RelE is a bacterial toxin, the toxic half of a toxin-antitoxin pair known as an addiction module. The site considered here spans a helical face with exposed nonpolar side chains, parts of the neighboring strands, and loops that mix charged and aromatic residues.

The target sequence is MLKLIVTKQFESDFKKIPLEIKKITEIFLNSLKENPFDDNLKIKKLKGLNGNYWRLKVNFHYRLIYSITKDSIILHRIRHRKDIYRDF

The starting design, a 78-residue helical minibinder, is QLLSPEDRRRFVRAFRLAERMAAAGILREKLEGLIERAREMERKGEYPVEEANELYVQFVLLAGESFSARQVAREVQQ

Predicted starting complex, target first:
């Protein structure tokens, strides 16, 4: 099981999202920790970025950006899809 | 706005899980009204994004009351 590392940006983002989205995000993050490459998760590797960056669809509007290291998942953003890549 | 084909498949998977749960007596009273709303969308062949999102979130949350996070993700995220 990988460790979750929460960045300041993710923490700030997480405070702003609706409660119900927080709750389903936690469900999907618990699944991601168990197997970050499980095909059961709707994840996509982000191209054109330096690093091992990925995006997870939380629901039809919200997206989560994370990166993967040897032993950790680093949480970078969680926002509405229209804002998820802004200034990233 | 209507769900894309990809998002419709994700919605339908969560909807089918909710139906199986209700048929098994799991959270039936909480699920019945939500399922009827999803059935109406299916009958019309139209999935408005905002209402579908509301139902999807509720289906995922209610499934999480009964199943592990990995089981829920397996059922609804494909």
């Amino acid at each position: 099981m990988l460790k979750l590392i929460v960045t300041k940006q993710f923490e700030s983002d997480f405070k702003k999202i609706p409660l119900e989205i927080k709750k389903i995000t936690e469900i999907f993050l618990n699944s991601l920790k168990e197997n970050p490459f499980d095909d059961n998760l709707k994840i996509k590797k982000l191209k054109g970025l330096n690093g091992n960056y990925w995006r997870l669809k939380v629901n039809f509007h919200y997206r989560l950006i994370y990166s993967i290291t040897k032993d950790s998942i680093i949480l970078h953003r969680i926002r509405h899809r229209k804002d998820i890549y802004r200034d990233f | 706005q209507l769900l894309s084909p990809e998002d419709r498949r994700r919605f339908v998977r969560a909807f089918r899980l909710a139906e199986r749960m209700a048929a098994a007596g799991i959270l039936r009273e909480k699920l019945e009204g939500l399922i009827e709303r999803a059935r109406e969308m299916e009958r019309k062949g139209e999935y408005p994004v905002e209402e579908a999102n509301e139902l999807y979130v509720q289906f995922v949350l209610l499934a999480g009351e009964s199943f592990s996070a990995r089981q829920v993700a397996r059922e609804v995220q494909q």

The binder's helix 3 lies against the target's E20, I24 and the loop from N59 to H61. Helix 1 faces the target's K42, K57 and F60, while helix 4 and the tail reach I27, F28, D38 and N40. All structures and binding outcomes described here come from computation, not measurement. Each step mutates the binder and compares it with the reference, the best design so far, which is initially the starting design.

The first step combines D7->S, F11->W and R70->I, and predicted affinity is far lower. In the reference, D7 forms a salt bridge with the target's K57, R70 forms one with D38, and F11 rests against F60. Serine and isoleucine cannot keep those charge pairs, and tryptophan needs more room. The variant has no reliable modelled pose, so these explanations are inferences.

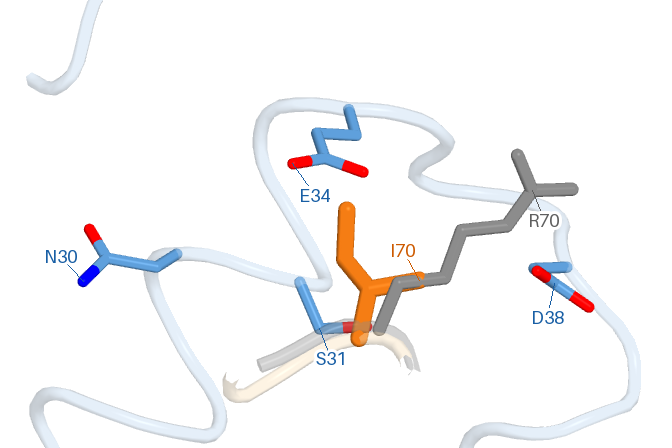
R70->I near the target's E34 and D38, overlaid on the reference pose, with the old side chain gray, the new one orange and target residues blue. Dashes in these pictures mark polar contacts in a single prediction; the text follows the consensus of the predictions, so the two can differ.

With E6->K, Q58->I and A69->F, the predicted effect is strongly negative. E6 pairs with the target's K42 and K57, which a lysine would be expected to repel. Isoleucine cannot make Q58's hydrogen bond to E20, and phenylalanine may crowd the target's I27, N30 and S31, where A69 sits. No dependable pose emerges to separate these possibilities.

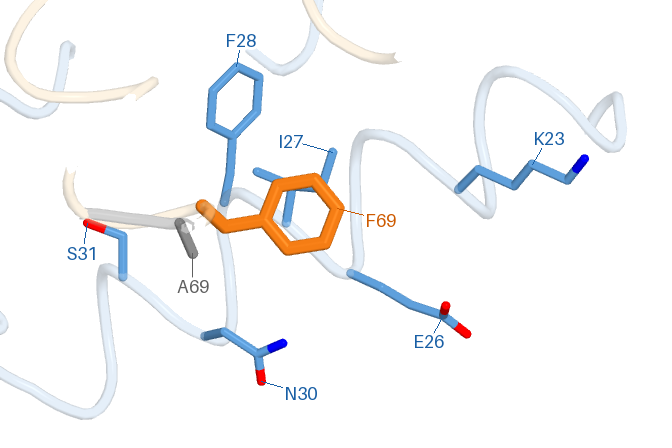
A69->F overlaid on the reference pose beside the target's I27, N30 and S31.

E50->R, Q58->N and V76->A also give much lower predicted affinity, with no settled pose. In helix 3, E50 hydrogen bonds to the target's H61 and Q58 to E20. Arginine reverses the charge of the former, and asparagine shortens the latter. Alanine offers the target's F28 less surface than V76 does.

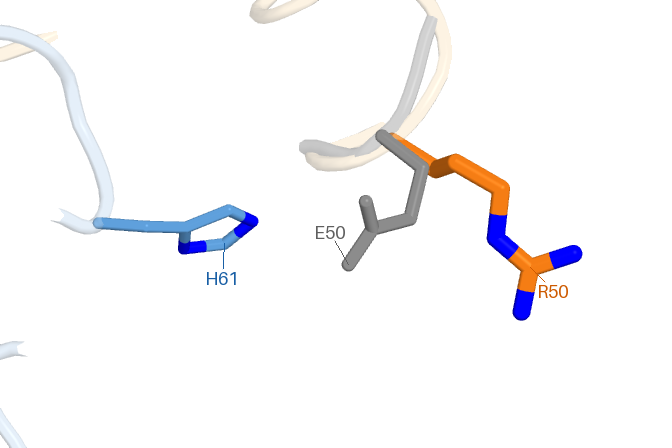
E50->R overlaid on the reference pose near the target's H61.

The fourth step makes E6->L, A52->G and L61->H, with a large negative predicted effect. Its placement is uncertain, but leucine cannot form E6's salt bridges. Glycine may loosen helix 3 where A52 grazes the target's F60, and histidine is more polar than the leucine lying against E20, K23 and I24.

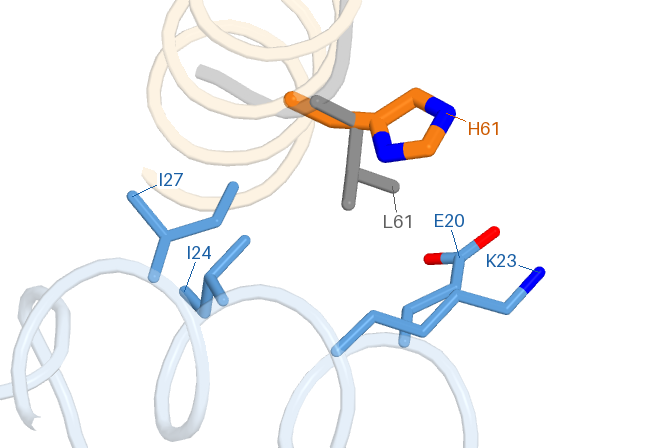
L61->H overlaid on the reference pose by the target's E20, K23 and I24.

Next come E6->D, A52->W and A73->W, and predicted affinity falls sharply. Aspartate keeps the charge of E6 but shortens its reach. The two alanines face the target's F60 and F28, respectively, and may leave too little space for tryptophan. Without a trustworthy pose, crowding remains a conjecture.

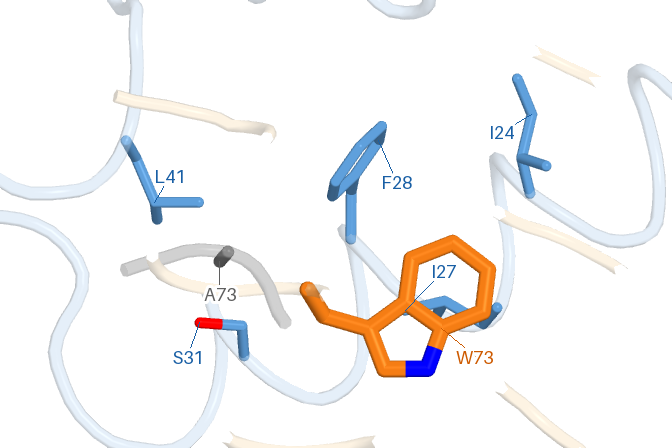
A73->W overlaid on the reference pose near the target's I27, F28 and L41.

For L3->I, D7->Y and A69->G, the predicted effect is again strongly negative, and the binder finds no clear position. L3 and D7 both touch the target's F60. Isoleucine reshapes one contact, while tyrosine adds bulk and removes the charge that pairs with K57. Glycine takes away A69's methyl group and tends to destabilize helices.

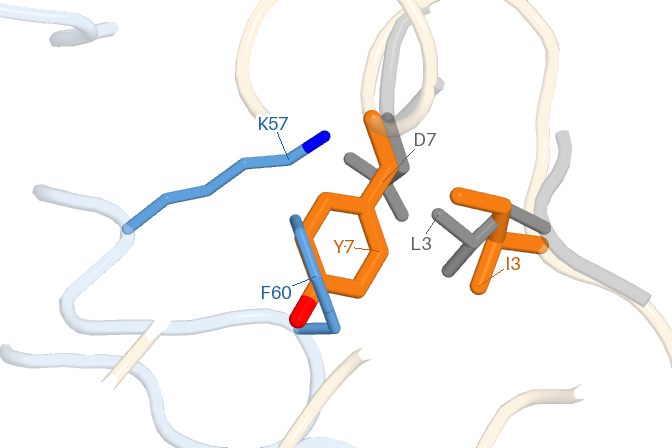
D7->Y and L3->I overlaid on the reference pose beside the target's K57 and F60.

The seventh step joins A52->W, Y56->K and A73->W. Predicted affinity is far lower, with no reliable pose. Lysine replaces a ring that lies against the target's N59 and F60. The tryptophan pair has now fared badly with different partners, which makes it suspect without singling out either position.

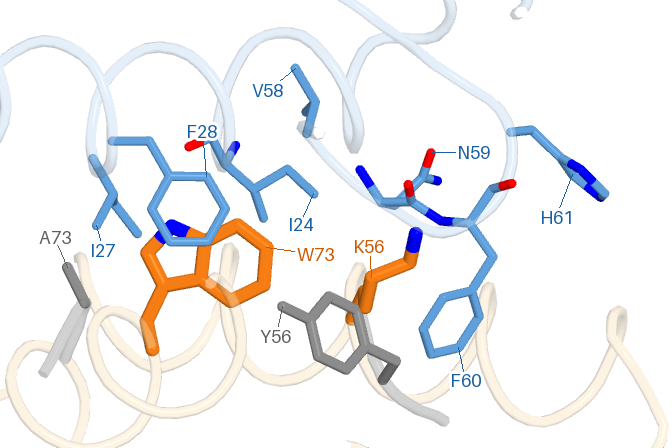
A73->W and Y56->K overlaid on the reference pose near the target's F28, N59 and F60.

E6->H, Y56->F and Q77->V give lower predicted affinity. H6 still touches the target's K42 but loses the salt bridges, whereas F56 keeps the contacts with N59 and F60. In the tail, V77 touches L41 and K42 but gives up glutamine's contact with F28 and its hydrogen bond to the K57 backbone. The binder's R10 now bonds to that backbone, and A73 leaves F28. The losses at positions 6 and 77 are plausible causes.

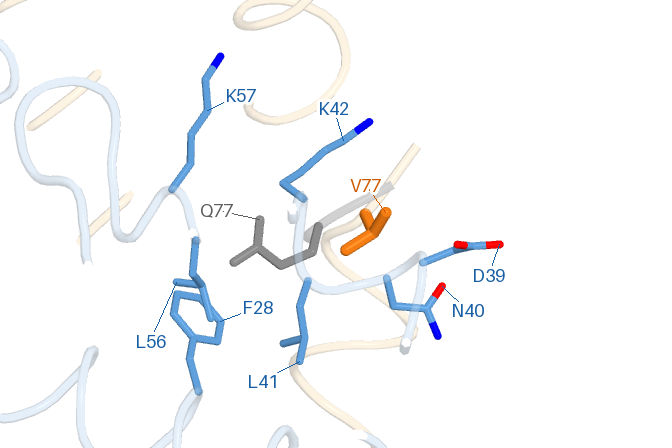
Q77->V among the target's F28, L41, K42 and K57.

Predicted affinity drops steeply with V49->L, E50->T and A69->Y. In the reference, V49 brushes the target's H61 and E50 hydrogen bonds to it. Threonine may be too short for that bond, and tyrosine puts a large ring where alanine meets the target helix. The pose is too uncertain to confirm either idea.

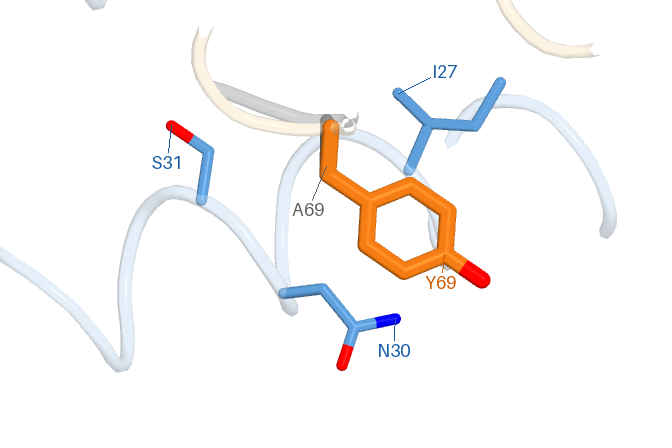
A69->Y with the target's I27, N30 and S31.

The tenth step, E6->T, R10->K and A73->S, has a large negative predicted effect and yields no firm pose. Threonine removes the acid facing the target's lysines. Lysine at position 10 preserves the positive charge that R10 holds close to the target's K57, and serine brings a hydroxyl to a nonpolar contact with F28.

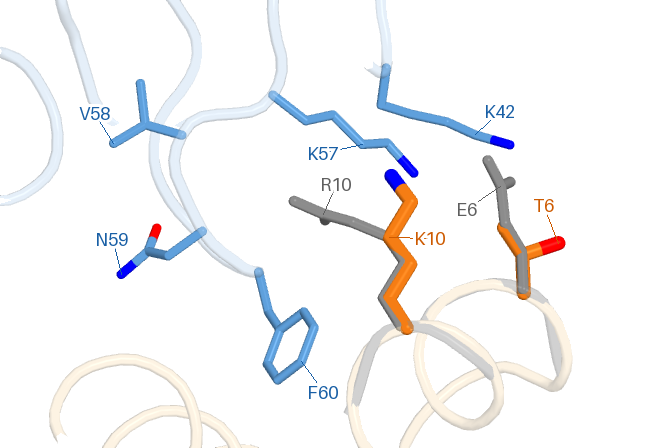
R10->K and E6->T overlaid on the reference pose near the target's K42 and K57.

With L3->I, V57->A and R74->K, predicted affinity is lower. I3 still meets the target's F60, and K74 still meets N40. A57, however, keeps only E20 and no longer reaches I24, which suggests that this spot benefits from a larger nonpolar side chain. Elsewhere, the binder's E6 loses its salt bridge to K57, and new contacts, including a salt bridge from R70 to the target's E34, do not appear to compensate.

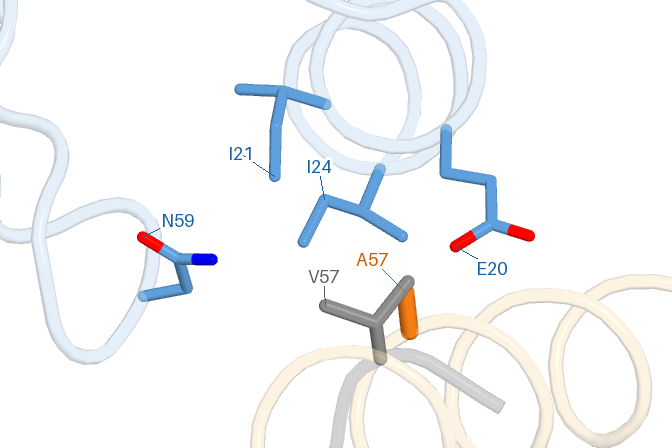
V57->A beside the target's E20 and I24.

L3->D, Q58->I and Q77->R follow, and the predicted effect is strongly negative. Aspartate puts a charge against the target's F60, isoleucine removes the hydrogen bond to E20, and arginine brings positive charge toward K42 and K57. Any of these could contribute, since no credible pose is found.

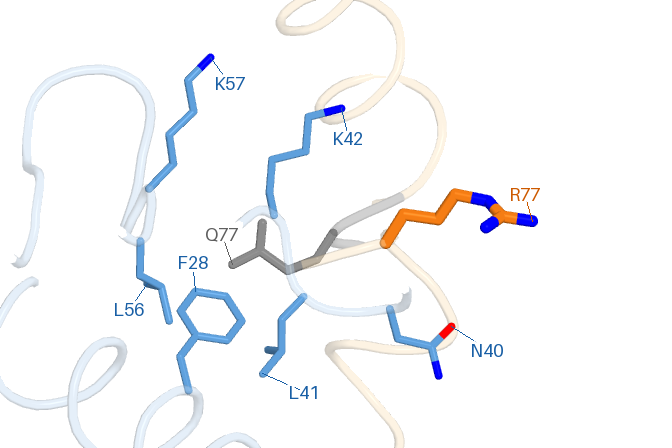
Q77->R overlaid on the reference pose near the target's F28, K42 and K57.

A52->V, A69->Q and Q77->W likewise leave predicted affinity much lower and the pose unresolved. Each enlarges an interface side chain. Valine is also a poorer helix former than alanine, and tryptophan may not fit where Q77 lies against the target's F28 and L41 and bonds to the K57 backbone.

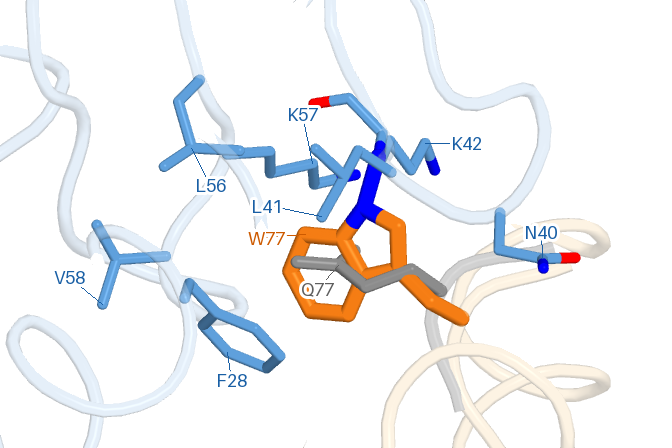
Q77->W among the target's F28, L41 and K57.

The fourteenth step makes R10->M, V49->I and Y56->F, and predicted affinity is higher. Methionine still lies along the target's K57, but without arginine's like charge, and it also reaches F60. V49 only brushes H61, whereas I49 settles against both F60 and H61. F56 keeps the tyrosine's contacts, as it does in step eight, which lowers predicted affinity. Less repulsion and fuller cover of F60 are therefore the likelier reasons, though no mutation is tested alone. All three carry forward in the new reference.

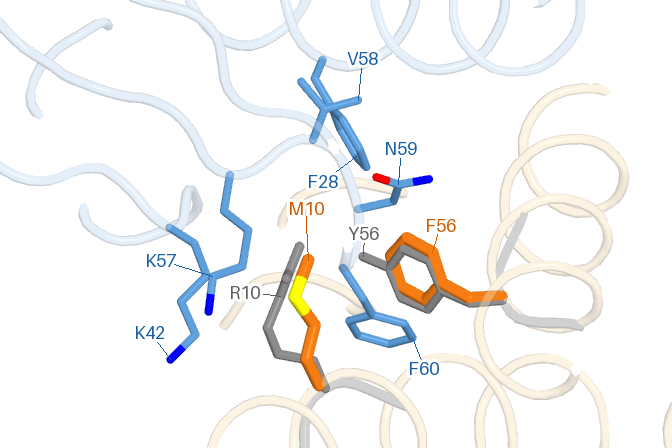
Y56->F and R10->M around the target's K57, N59 and F60.

On this background, E50->A, A69->R and Q78->K have a negative predicted effect. None of the new side chains holds a lasting contact. The hydrogen bond to the target's H61 disappears, as do A69's contacts with I27 and N30 and Q78's light touch on the loop around N40. The binder's R74 also leaves N40, which suggests a looser helix 4, although M10 gains a contact with K42.

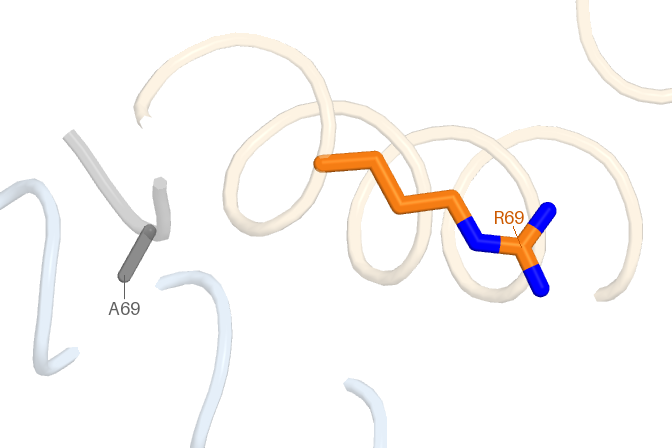
A69->R with the old binder overlaid on the new pose, and no target residue near enough to draw.

R74->A, V76->I and Q78->M leave predicted affinity essentially unchanged. A74 still touches the target's N40, I76 loses valine's contact with F28, and M78 forms a backbone hydrogen bond with N40. The gain and loss may offset each other, or these contacts may matter little. The reference stays the same.

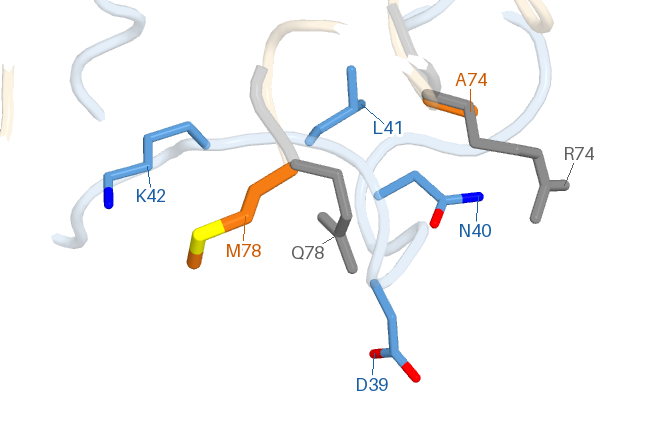
Q78->M and R74->A beside the target's D39, N40 and L41.

For E50->D, Q58->N and A69->D, the predicted effect is neutral, so these are not kept either. D50 preserves the hydrogen bond to the target's H61, while N58 loses the one to E20. D69 keeps its contacts with I27 and N30 and adds a hydrogen bond to N30, and the binder's R70 gains a salt bridge with E34. Position 69 can thus accept a short polar side chain. Q58->N is tolerated here, so it may not explain step three.

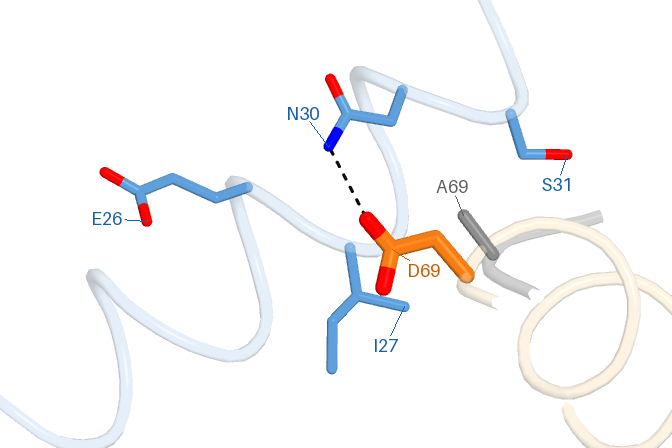
A69->D next to the target's I27, N30 and S31.

The eighteenth step combines L2->E, L27->N and V57->F, and predicted affinity is far higher. The binder's loop positions 2 and 27 make no sustained target contact before or after. F57 keeps valine's contacts with the target's E20 and I24 and extends to K23, whose long hydrocarbon stem suits an aromatic neighbor. The interface shifts as well: D7 lies against K57, A52 against F60, and R74 pairs with D38, while Q58 and L61 leave E20 and V60 leaves F28. The ring is the likeliest cause, consistent with the decline when alanine occupies this position, but the loop mutations could act indirectly. All three are kept.

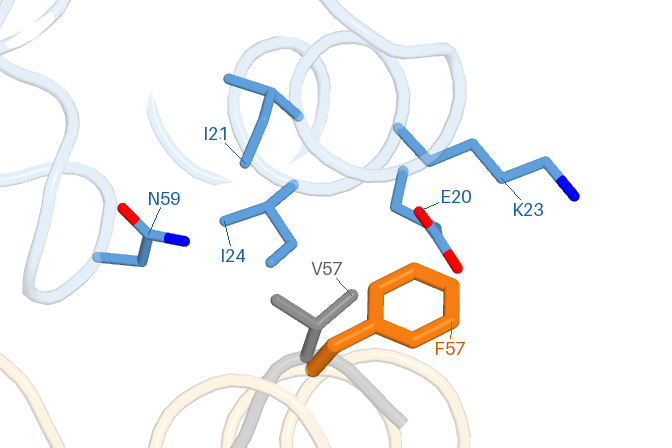
V57->F against the target's E20, K23 and I24.

This last variant is the best overall, with a confidently modelled interface and far higher predicted affinity than the start. It carries L2->E, R10->M, L27->N, V49->I, Y56->F and V57->F.

The final sequence is QELSPEDRRMFVRAFRLAERMAAAGINREKLEGLIERAREMERKGEYPIEEANELFFQFVLLAGESFSARQVAREVQQ

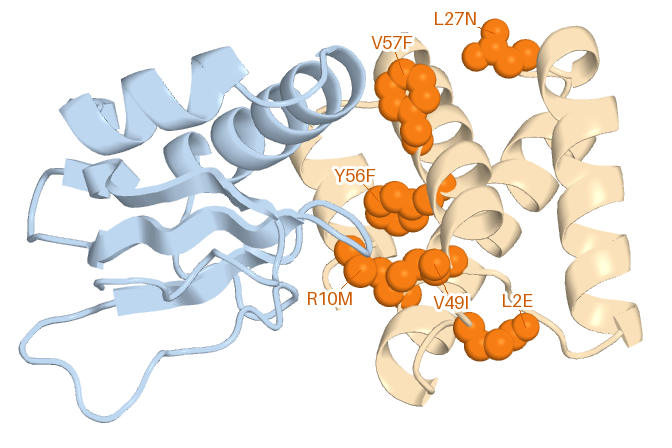
The final complex, with the target pale blue, the binder pale orange and side chains that differ from the start as orange spheres.

The predictions favor a binder that surrounds the target's F60 with nonpolar side chains, here L3, M10, F11, I49, A52 and F56, and lays an aromatic ring at position 57 against the target's E20, K23 and I24. Near the target's K57, they favor acids at binder positions 6 and 7 and an uncharged residue at 10. The favored polar contacts also include an acid at 50 for the target's H61, N53 for N59 and the F60 backbone, R70 for D38, and Q77 for the K57 backbone. Helix 4 meets the target's I27 with compact side chains, including alanine or aspartate at 69.

Because mutations always come in groups, the cautions are tentative. The predictions weigh against replacing E6 or Q77, placing bulky residues at 52, 69 or 73, putting glycine in the contact helices, and shrinking the side chain at 57.